The starting design is an antibody Fv that sits against helices and an adjoining loop of an XkdN-like protein from Bacillaceae, using both its heavy chain (HC) and its light chain (LC). All structures and binding changes here are computed predictions, unconfirmed by measurement.

The starting design: VH: QVQLVQSGAEVKKPGSSVKVSCKASGGTFTNFTIHWVRQAPGQGLEWIGRIDFGDGETNYNQKFKGRATITADKSTSTAYMELSSLRSEDTAVYYCAREFLFIPGLLAYWGQGTLVTVSS VL: QIQLTQSPSSLSASVGDRVTITCSASSSVKYIYWYQQKPGKAPKAWIYYTTILQSGVPSRFSGSGSGTDYTLTISSLQPEDFATYYCQQYYNKLVTFGGGTKVEIK

The target: MANTSQDVLSAFLTAEIKVEKPVSIPRLGVELIVKALDGKTIGKINEQSTHYVVRGSKREPQLDEQKFGGLLIASACTNISFGDPQMLERYSASDAGDCVQKALLAGEMAKLTKEIMKISGFEDFNDQIEEAKN

A model of the two together, with the target as the first chain:
Amino acid sequence: MANTSQDVLSAFLTAEIKVEKPVSIPRLGVELIVKALDGKTIGKINEQSTHYVVRGSKREPQLDEQKFGGLLIASACTNISFGDPQMLERYSASDAGDCVQKALLAGEMAKLTKEIMKISGFEDFNDQIEEAKN
Amino acid sequence: QVQLVQSGAEVKKPGSSVKVSCKASGGTFTNFTIHWVRQAPGQGLEWIGRIDFGDGETNYNQKFKGRATITADKSTSTAYMELSSLRSEDTAVYYCAREFLFIPGLLAYWGQGTLVTVSS
Amino acid sequence: QIQLTQSPSSLSASVGDRVTITCSASSSVKYIYWYQQKPGKAPKAWIYYTTILQSGVPSRFSGSGSGTDYTLTISSLQPEDFATYYCQQYYNKLVTFGGGTKVEIK
């Protein structure tokens, strides 16, 4: 059944403006609060996470996973800034993305990026279609 | 920087088996997923299967179940794909590809390909 | 199992043309990935999550679609864009590729 214009308007007017989720980091005894990111922001992070490799006579772009994860988490986290001078000094980091890479374990980064992508509306939907079809 | 290096080209007779290797290097994550994809001459991409280095889980295209075996050696970061009971239509370039860790199913890094020729 | 049907299987176009490639899924999906492949080379990831351009992909490329119908568009074809393009979906750790669309010089 199709929604009416008033139903759609009401949904937008009552929607939570801020989509955020706590993610537990037991090693540090804290929760990091992460927000949803839009496709434009993720596309910019993709561009910023590109390095170039030489293959024969050509330079070819390759996505740097560490940099992508670092920038994604730095952009989404709302209750701490990984670019804070104290953080950069503590972890000997050149920027916020580098700080994330140095401050968090690989498994913690994987956990955070999974949750960020999920609340941003990406990962779960093809999995939901799978459940409906099986 | 992530690199996938595959073993060299092979010429095989019908009924035999081939085992192609794929060594991953240059990344910092060790629990990644390797996919195998083949391409017959002039044809499209055909997915064979995958292996998760973290838990060893494999999944296969049903077409290859019973003939394809995908394994991994975590100590060398090397995946293997073995195809048995070879036929002439198995002549193809076999690629390994590494999934981008944060985007499921995205084959972001590819090996150079291994030509397997099956002929009498 | 979800099947992907690409259309056309091949096309001829001139530099500067607008090119549209379609990918139709046998049942509804939320995201399609795209790959570019040139002869003798491994495929390259090109577009993911239907619309997000991979590293190094020119802005003349775009992806769109929903449900069963997805497209890759090149707004003004360049000489380096002559290649074969594949769509792909991911479903419960299984991968399906479309049959490919070869873009050739007219």

Numbering runs sequentially along each chain, without an antibody scheme. CDR-H3 gathers around target E65: HC R98 forms a salt bridge to it, the HC L101 backbone hydrogen-bonds to it, and HC F100 and F102 lie against it. The LC reaches target N46, T50 and M117 and the loop around target F122.

## Round 1: HC F32Y and F53R

Which way does affinity move with HC F32Y and F53R, at CDR-H1 and CDR-H2 positions that make no lasting contact with the target?

It is predicted to stay put, and the starting design remains the incumbent. Neither new side chain engages the target, which probably explains the indifference.

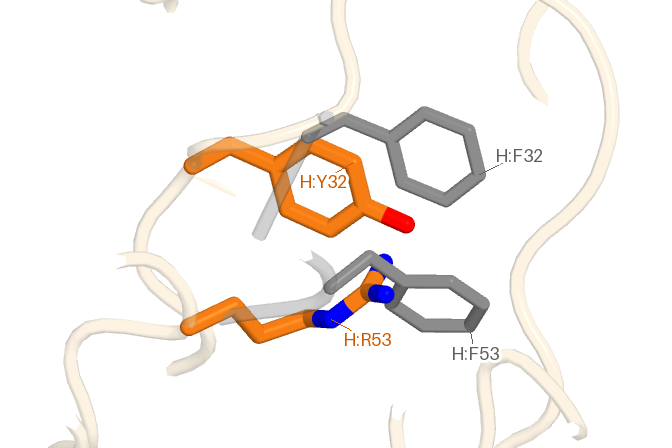
HC F32Y and F53R, with old side chains gray and new ones orange; target residues, blue in other close-ups, are too distant to appear. Only one of the repeated predictions is pictured each time, with dashes for its possible hydrogen bonds; the discussion ignores those that don't recur across predictions.

## Round 2: LC L53R

Should LC L53R, replacing a CDR-L2 leucine that only grazes target N46, go into affinity maturation?

It is optional: predicted binding seems unaffected, and the incumbent stays. Arginine also just grazes N46, apparently too peripheral for its charge to matter. Elsewhere, HC F102 picks up target A110.

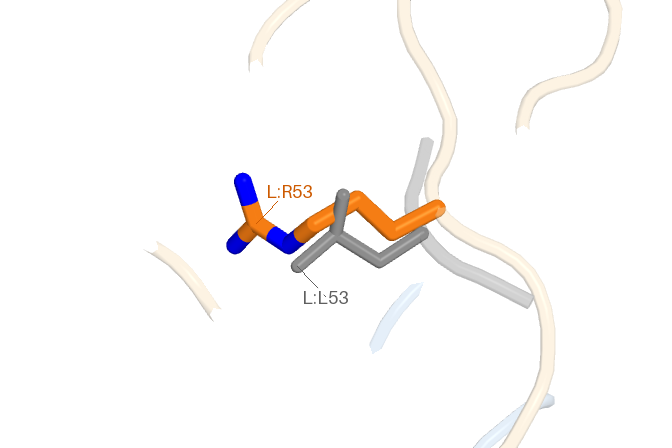
LC L53R, with no target residue near enough to draw.

## Round 3: LC Y49W and Y90F

LC Y49 rests against target M117 and F122, while LC Y90 brushes target N126. What is the outcome of Y49W with Y90F?

Modelled binding is about unchanged, and neither edit is kept. LC W49 holds the same partners, and LC F90 meets target F125. The greasy methionine and phenylalanine patch seems to accept either aromatic ring.

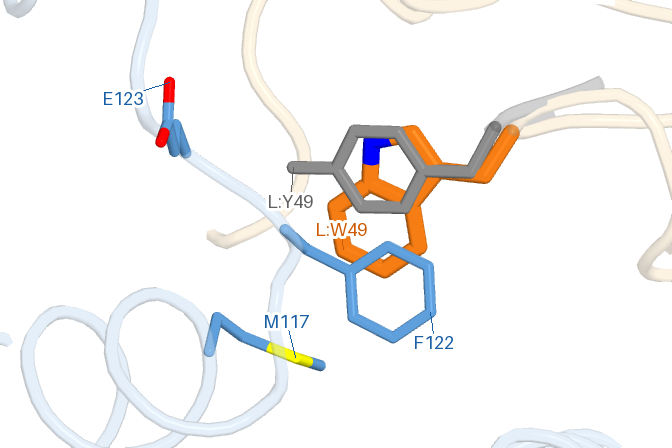
LC Y49W beside target M117, F122 and E123.

## Round 4: HC T28F and LC K30I

HC T28 touches and hydrogen-bonds to target Q66, and LC K30 leans on target F125. Where does affinity go with HC T28F and LC K30I together?

Essentially nowhere, by prediction, so the incumbent holds. HC F28 gives up the hydrogen bond and lies against target Q66 and A106, while LC I30 still meets F125. New nonpolar contact may offset the lost bond.

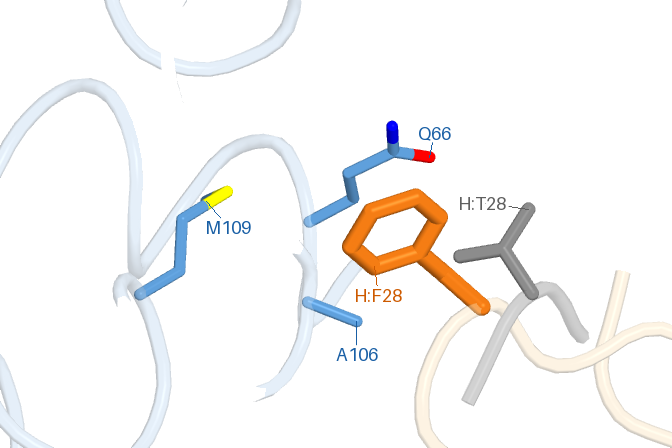
HC T28F with target Q66, A106 and M109.

## Round 5: LC Y31H

In CDR-L1, LC Y31 hydrogen-bonds to the backbone of target G121 and presses against F122. Is Y31H worth taking forward?

Binding is expected to be much the same, so tyrosine stays. The shorter histidine only skims both residues, suggesting that these contacts contribute little.

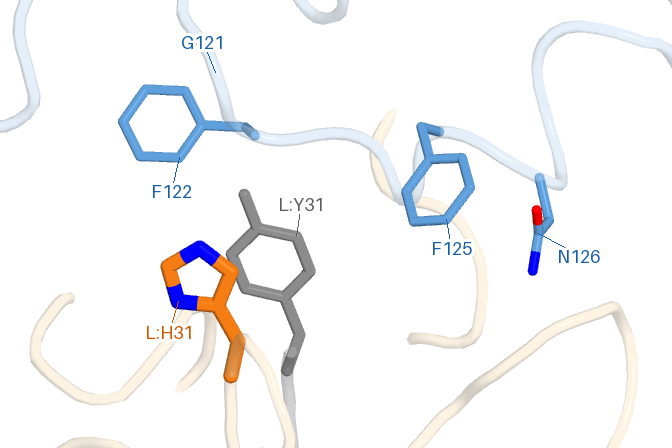
LC Y31H near target G121, F122, F125 and N126.

## Round 6: HC F102L

HC F102 nestles against target E65, F68, G69 and T113, all in helices. How does binding fare with F102L?

It is predicted to be impaired, and the edit is dropped. Leucine retains F68 and T113 but loses E65 and G69. Its branched shape may suit this surface poorly, though the lost contacts alone do not establish the cause.

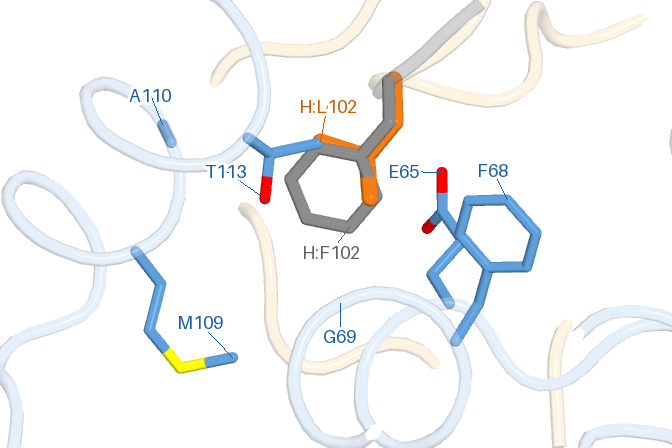
HC F102L among target E65, F68, G69 and T113.

## Round 7: LC K30R

In which direction does affinity move with LC K30R, where the lysine lies against target F125?

Computed affinity stays about level, and the incumbent stands. Arginine exchanges that contact for a salt bridge with target E123. Charge pairs must compete with water, which may be why the exchange brings no clear gain.

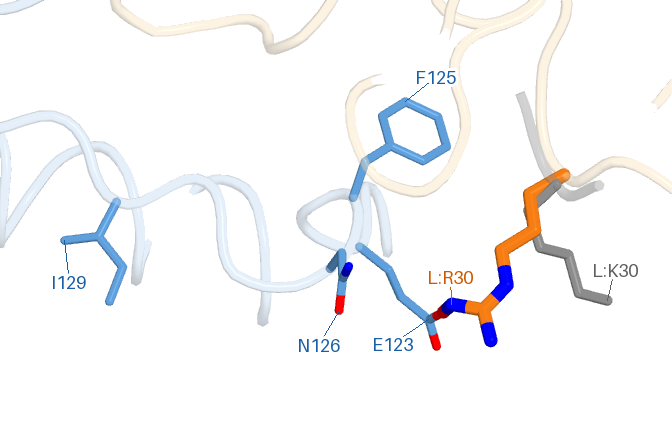
LC K30R with target E123, F125, N126 and I129.

## Round 8: HC F102G

Does HC F102G, which removes the ring lying against target E65, F68, G69 and T113, belong in affinity maturation?

It is optional, since predicted binding hardly changes, and the incumbent keeps phenylalanine. Glycine makes only glancing contact with target A110, T113, K114 and M117. HC V2 and Y109 lose their hydrogen bonds to target Q62 and L63 respectively, while LC S55 gains contact with L63. The contacts do not explain why glycine is tolerated when leucine is not.

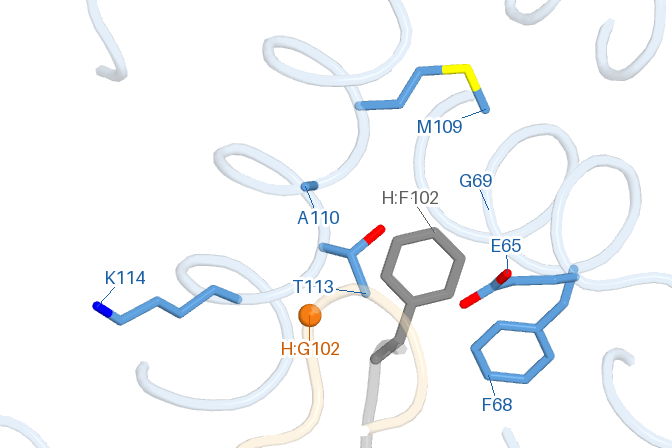
HC F102G among target E65, F68, G69, A110, T113 and K114.

## Round 9: LC K30Y and N92K

LC K30 touches target F125, whereas LC N92 in CDR-L3 has no regular partner. What do K30Y and N92K do to binding?

They leave it about unchanged in the model, and neither is carried forward. LC Y30 brushes target D124, and LC K92 skims target E130 and E131. The new lysine complements those acids in charge but probably meets them too loosely to help.

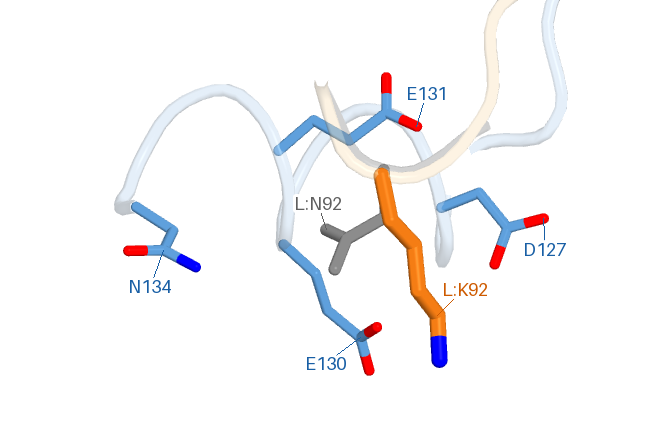
LC N92K near target D127, E130, E131 and N134.

## Round 10: HC P104S

HC P104, in CDR-H3, rests against target loop residue E123. Which way does P104S send affinity?

Upward, by prediction, and this design becomes the incumbent. Serine hydrogen-bonds to E123 through both backbone and side chain. LC Y49 also bonds to E123, LC Y31 reaches target F125, and HC F102 reaches target A110. Proline has neither a backbone NH nor a hydroxyl to offer a carboxylate, so the gain may come from these donors, or from a loop freer to settle.

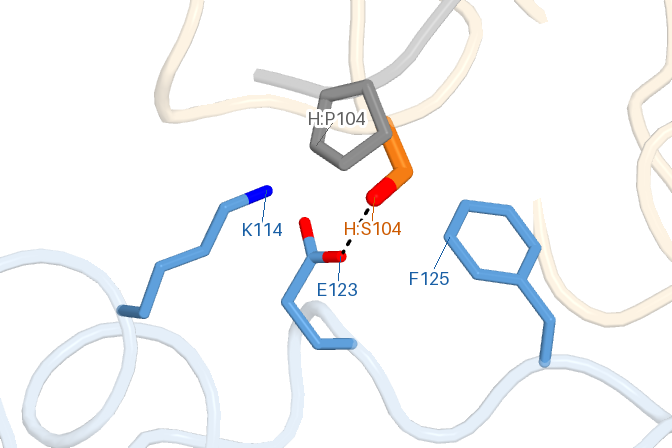
HC P104S beside target K114, E123 and F125.

## Round 11: HC F100N

The ring of HC F100 lies across target L63, E65 and F68. Should F100N join the incumbent?

No; it is predicted to undermine binding severely. The complex has no reliable modelled arrangement, so new contacts cannot be described. A small polar amide probably cannot replace a ring covering the hydrophobic L63 and F68.

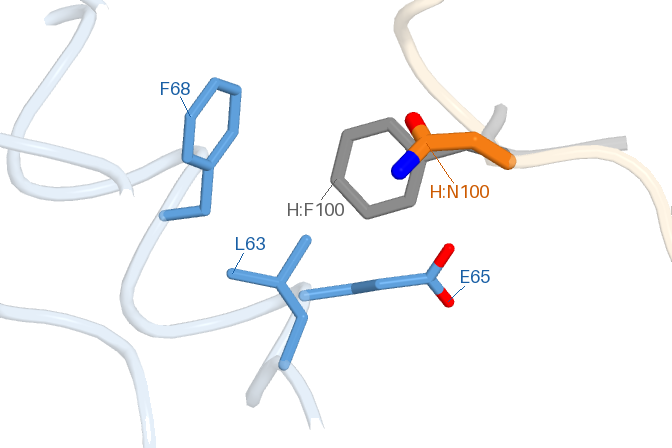
HC F100N with target L63, E65 and F68.

## Round 12: HC F102W

In the incumbent, HC F102 contacts target E65, F68, G69, A110 and T113. How does binding respond to F102W?

Predicted binding improves, making a new incumbent. Tryptophan keeps those partners, adds target M109 and hydrogen-bonds to the E65 backbone. Its broad ring and NH donor plausibly suit this helical surface. The gain comes even though HC S104 loses its bonds to target E123 and HC F29 loses touch with E65.

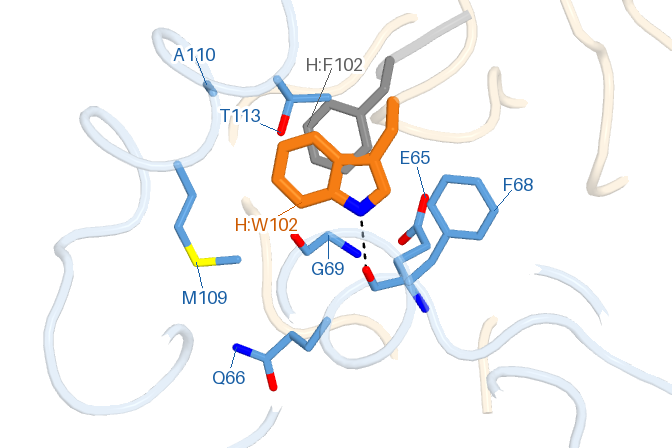
HC F102W among target E65, F68, G69, M109, A110 and T113.

## Round 13: LC Y31F

LC Y31 now simply leans on target F122. Where does Y31F take affinity?

It is expected to stay put, and the incumbent is retained. Phenylalanine lies against target G121 and F122, HC S104 regains its bonds to target E123, and LC K30 meets target D124. The tyrosine hydroxyl seems dispensable, and the restored bonds bring no evident net benefit.

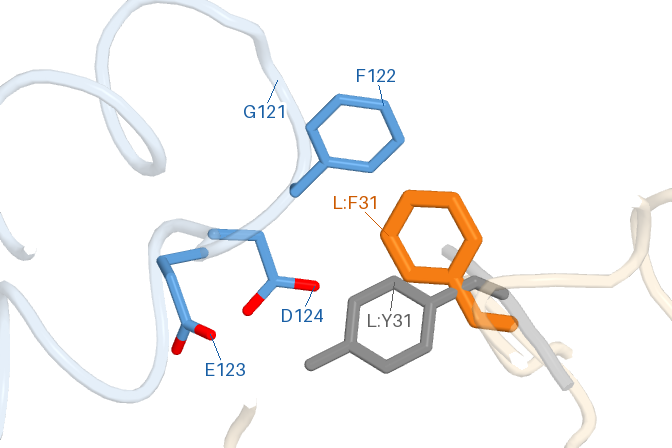
LC Y31F beside target G121, F122, E123 and D124.

## Round 14: HC I103V and A108L

In CDR-H3, HC I103 grazes target F68 and M117, while HC A108 makes no lasting contact. Should I103V and A108L go forward?

Yes; together they boost predicted binding, and both enter the incumbent. HC V103 only brushes M117, and HC L108 settles against target E65, while HC W102 stops packing against E65 but keeps its backbone bond. The longer leucine may fill space beside E65, but neither edit is tested alone, so the credit belongs to the pair.

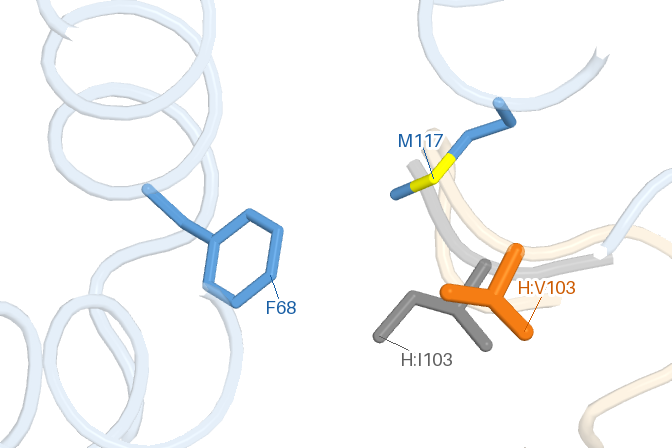
HC I103V near target F68 and M117.

## The resulting design

The best design overall carries HC F102W, I103V, P104S and A108L, all in CDR-H3. It is predicted to bind far better than the start, with a confidently modelled interface.

Its sequence: VH: QVQLVQSGAEVKKPGSSVKVSCKASGGTFTNFTIHWVRQAPGQGLEWIGRIDFGDGETNYNQKFKGRATITADKSTSTAYMELSSLRSEDTAVYYCAREFLWVSGLLLYWGQGTLVTVSS VL: QIQLTQSPSSLSASVGDRVTITCSASSSVKYIYWYQQKPGKAPKAWIYYTTILQSGVPSRFSGSGSGTDYTLTISSLQPEDFATYYCQQYYNKLVTFGGGTKVEIK

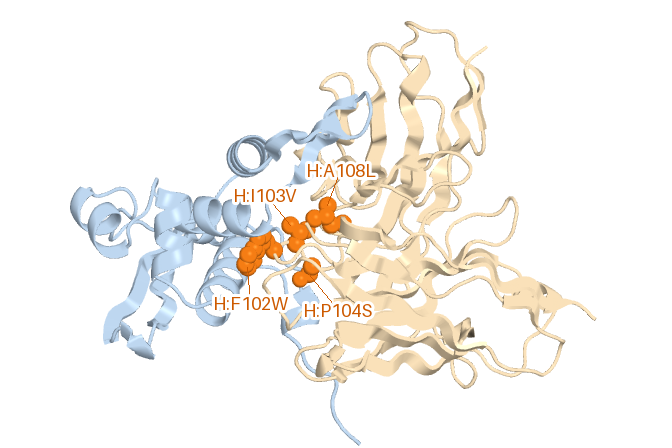
The whole final complex, with the target pale blue, the binder pale orange and side chains that differ from the start as orange spheres.

## What does this target want from a binder?

The predictions favor a CDR-H3 fitted closely around target E65 and F68. HC R98 supplies the countercharge to E65, with hydrogen bonds from HC Y109 and the HC L101 backbone, though these positions go unedited. Phenylalanine is favored at HC 100 to cover target L63 and F68, and tryptophan at HC 102 to span the helices and bond to the backbone. Serine is preferred to proline at HC 104, although its bonds to target E123 are absent from the final model. Valine at HC 103 and leucine at HC 108 are favored as a pair.

The LC supports this core, with aromatic Y31 and Y49 against target F122, and Y48 and S55 hydrogen-bonding to target N46. The LC edits tried leave predicted binding about level, as do the added peripheral charges. The predictions argue against leucine at HC 102 and, most strongly, against trading the HC F100 ring for a small polar side chain such as asparagine.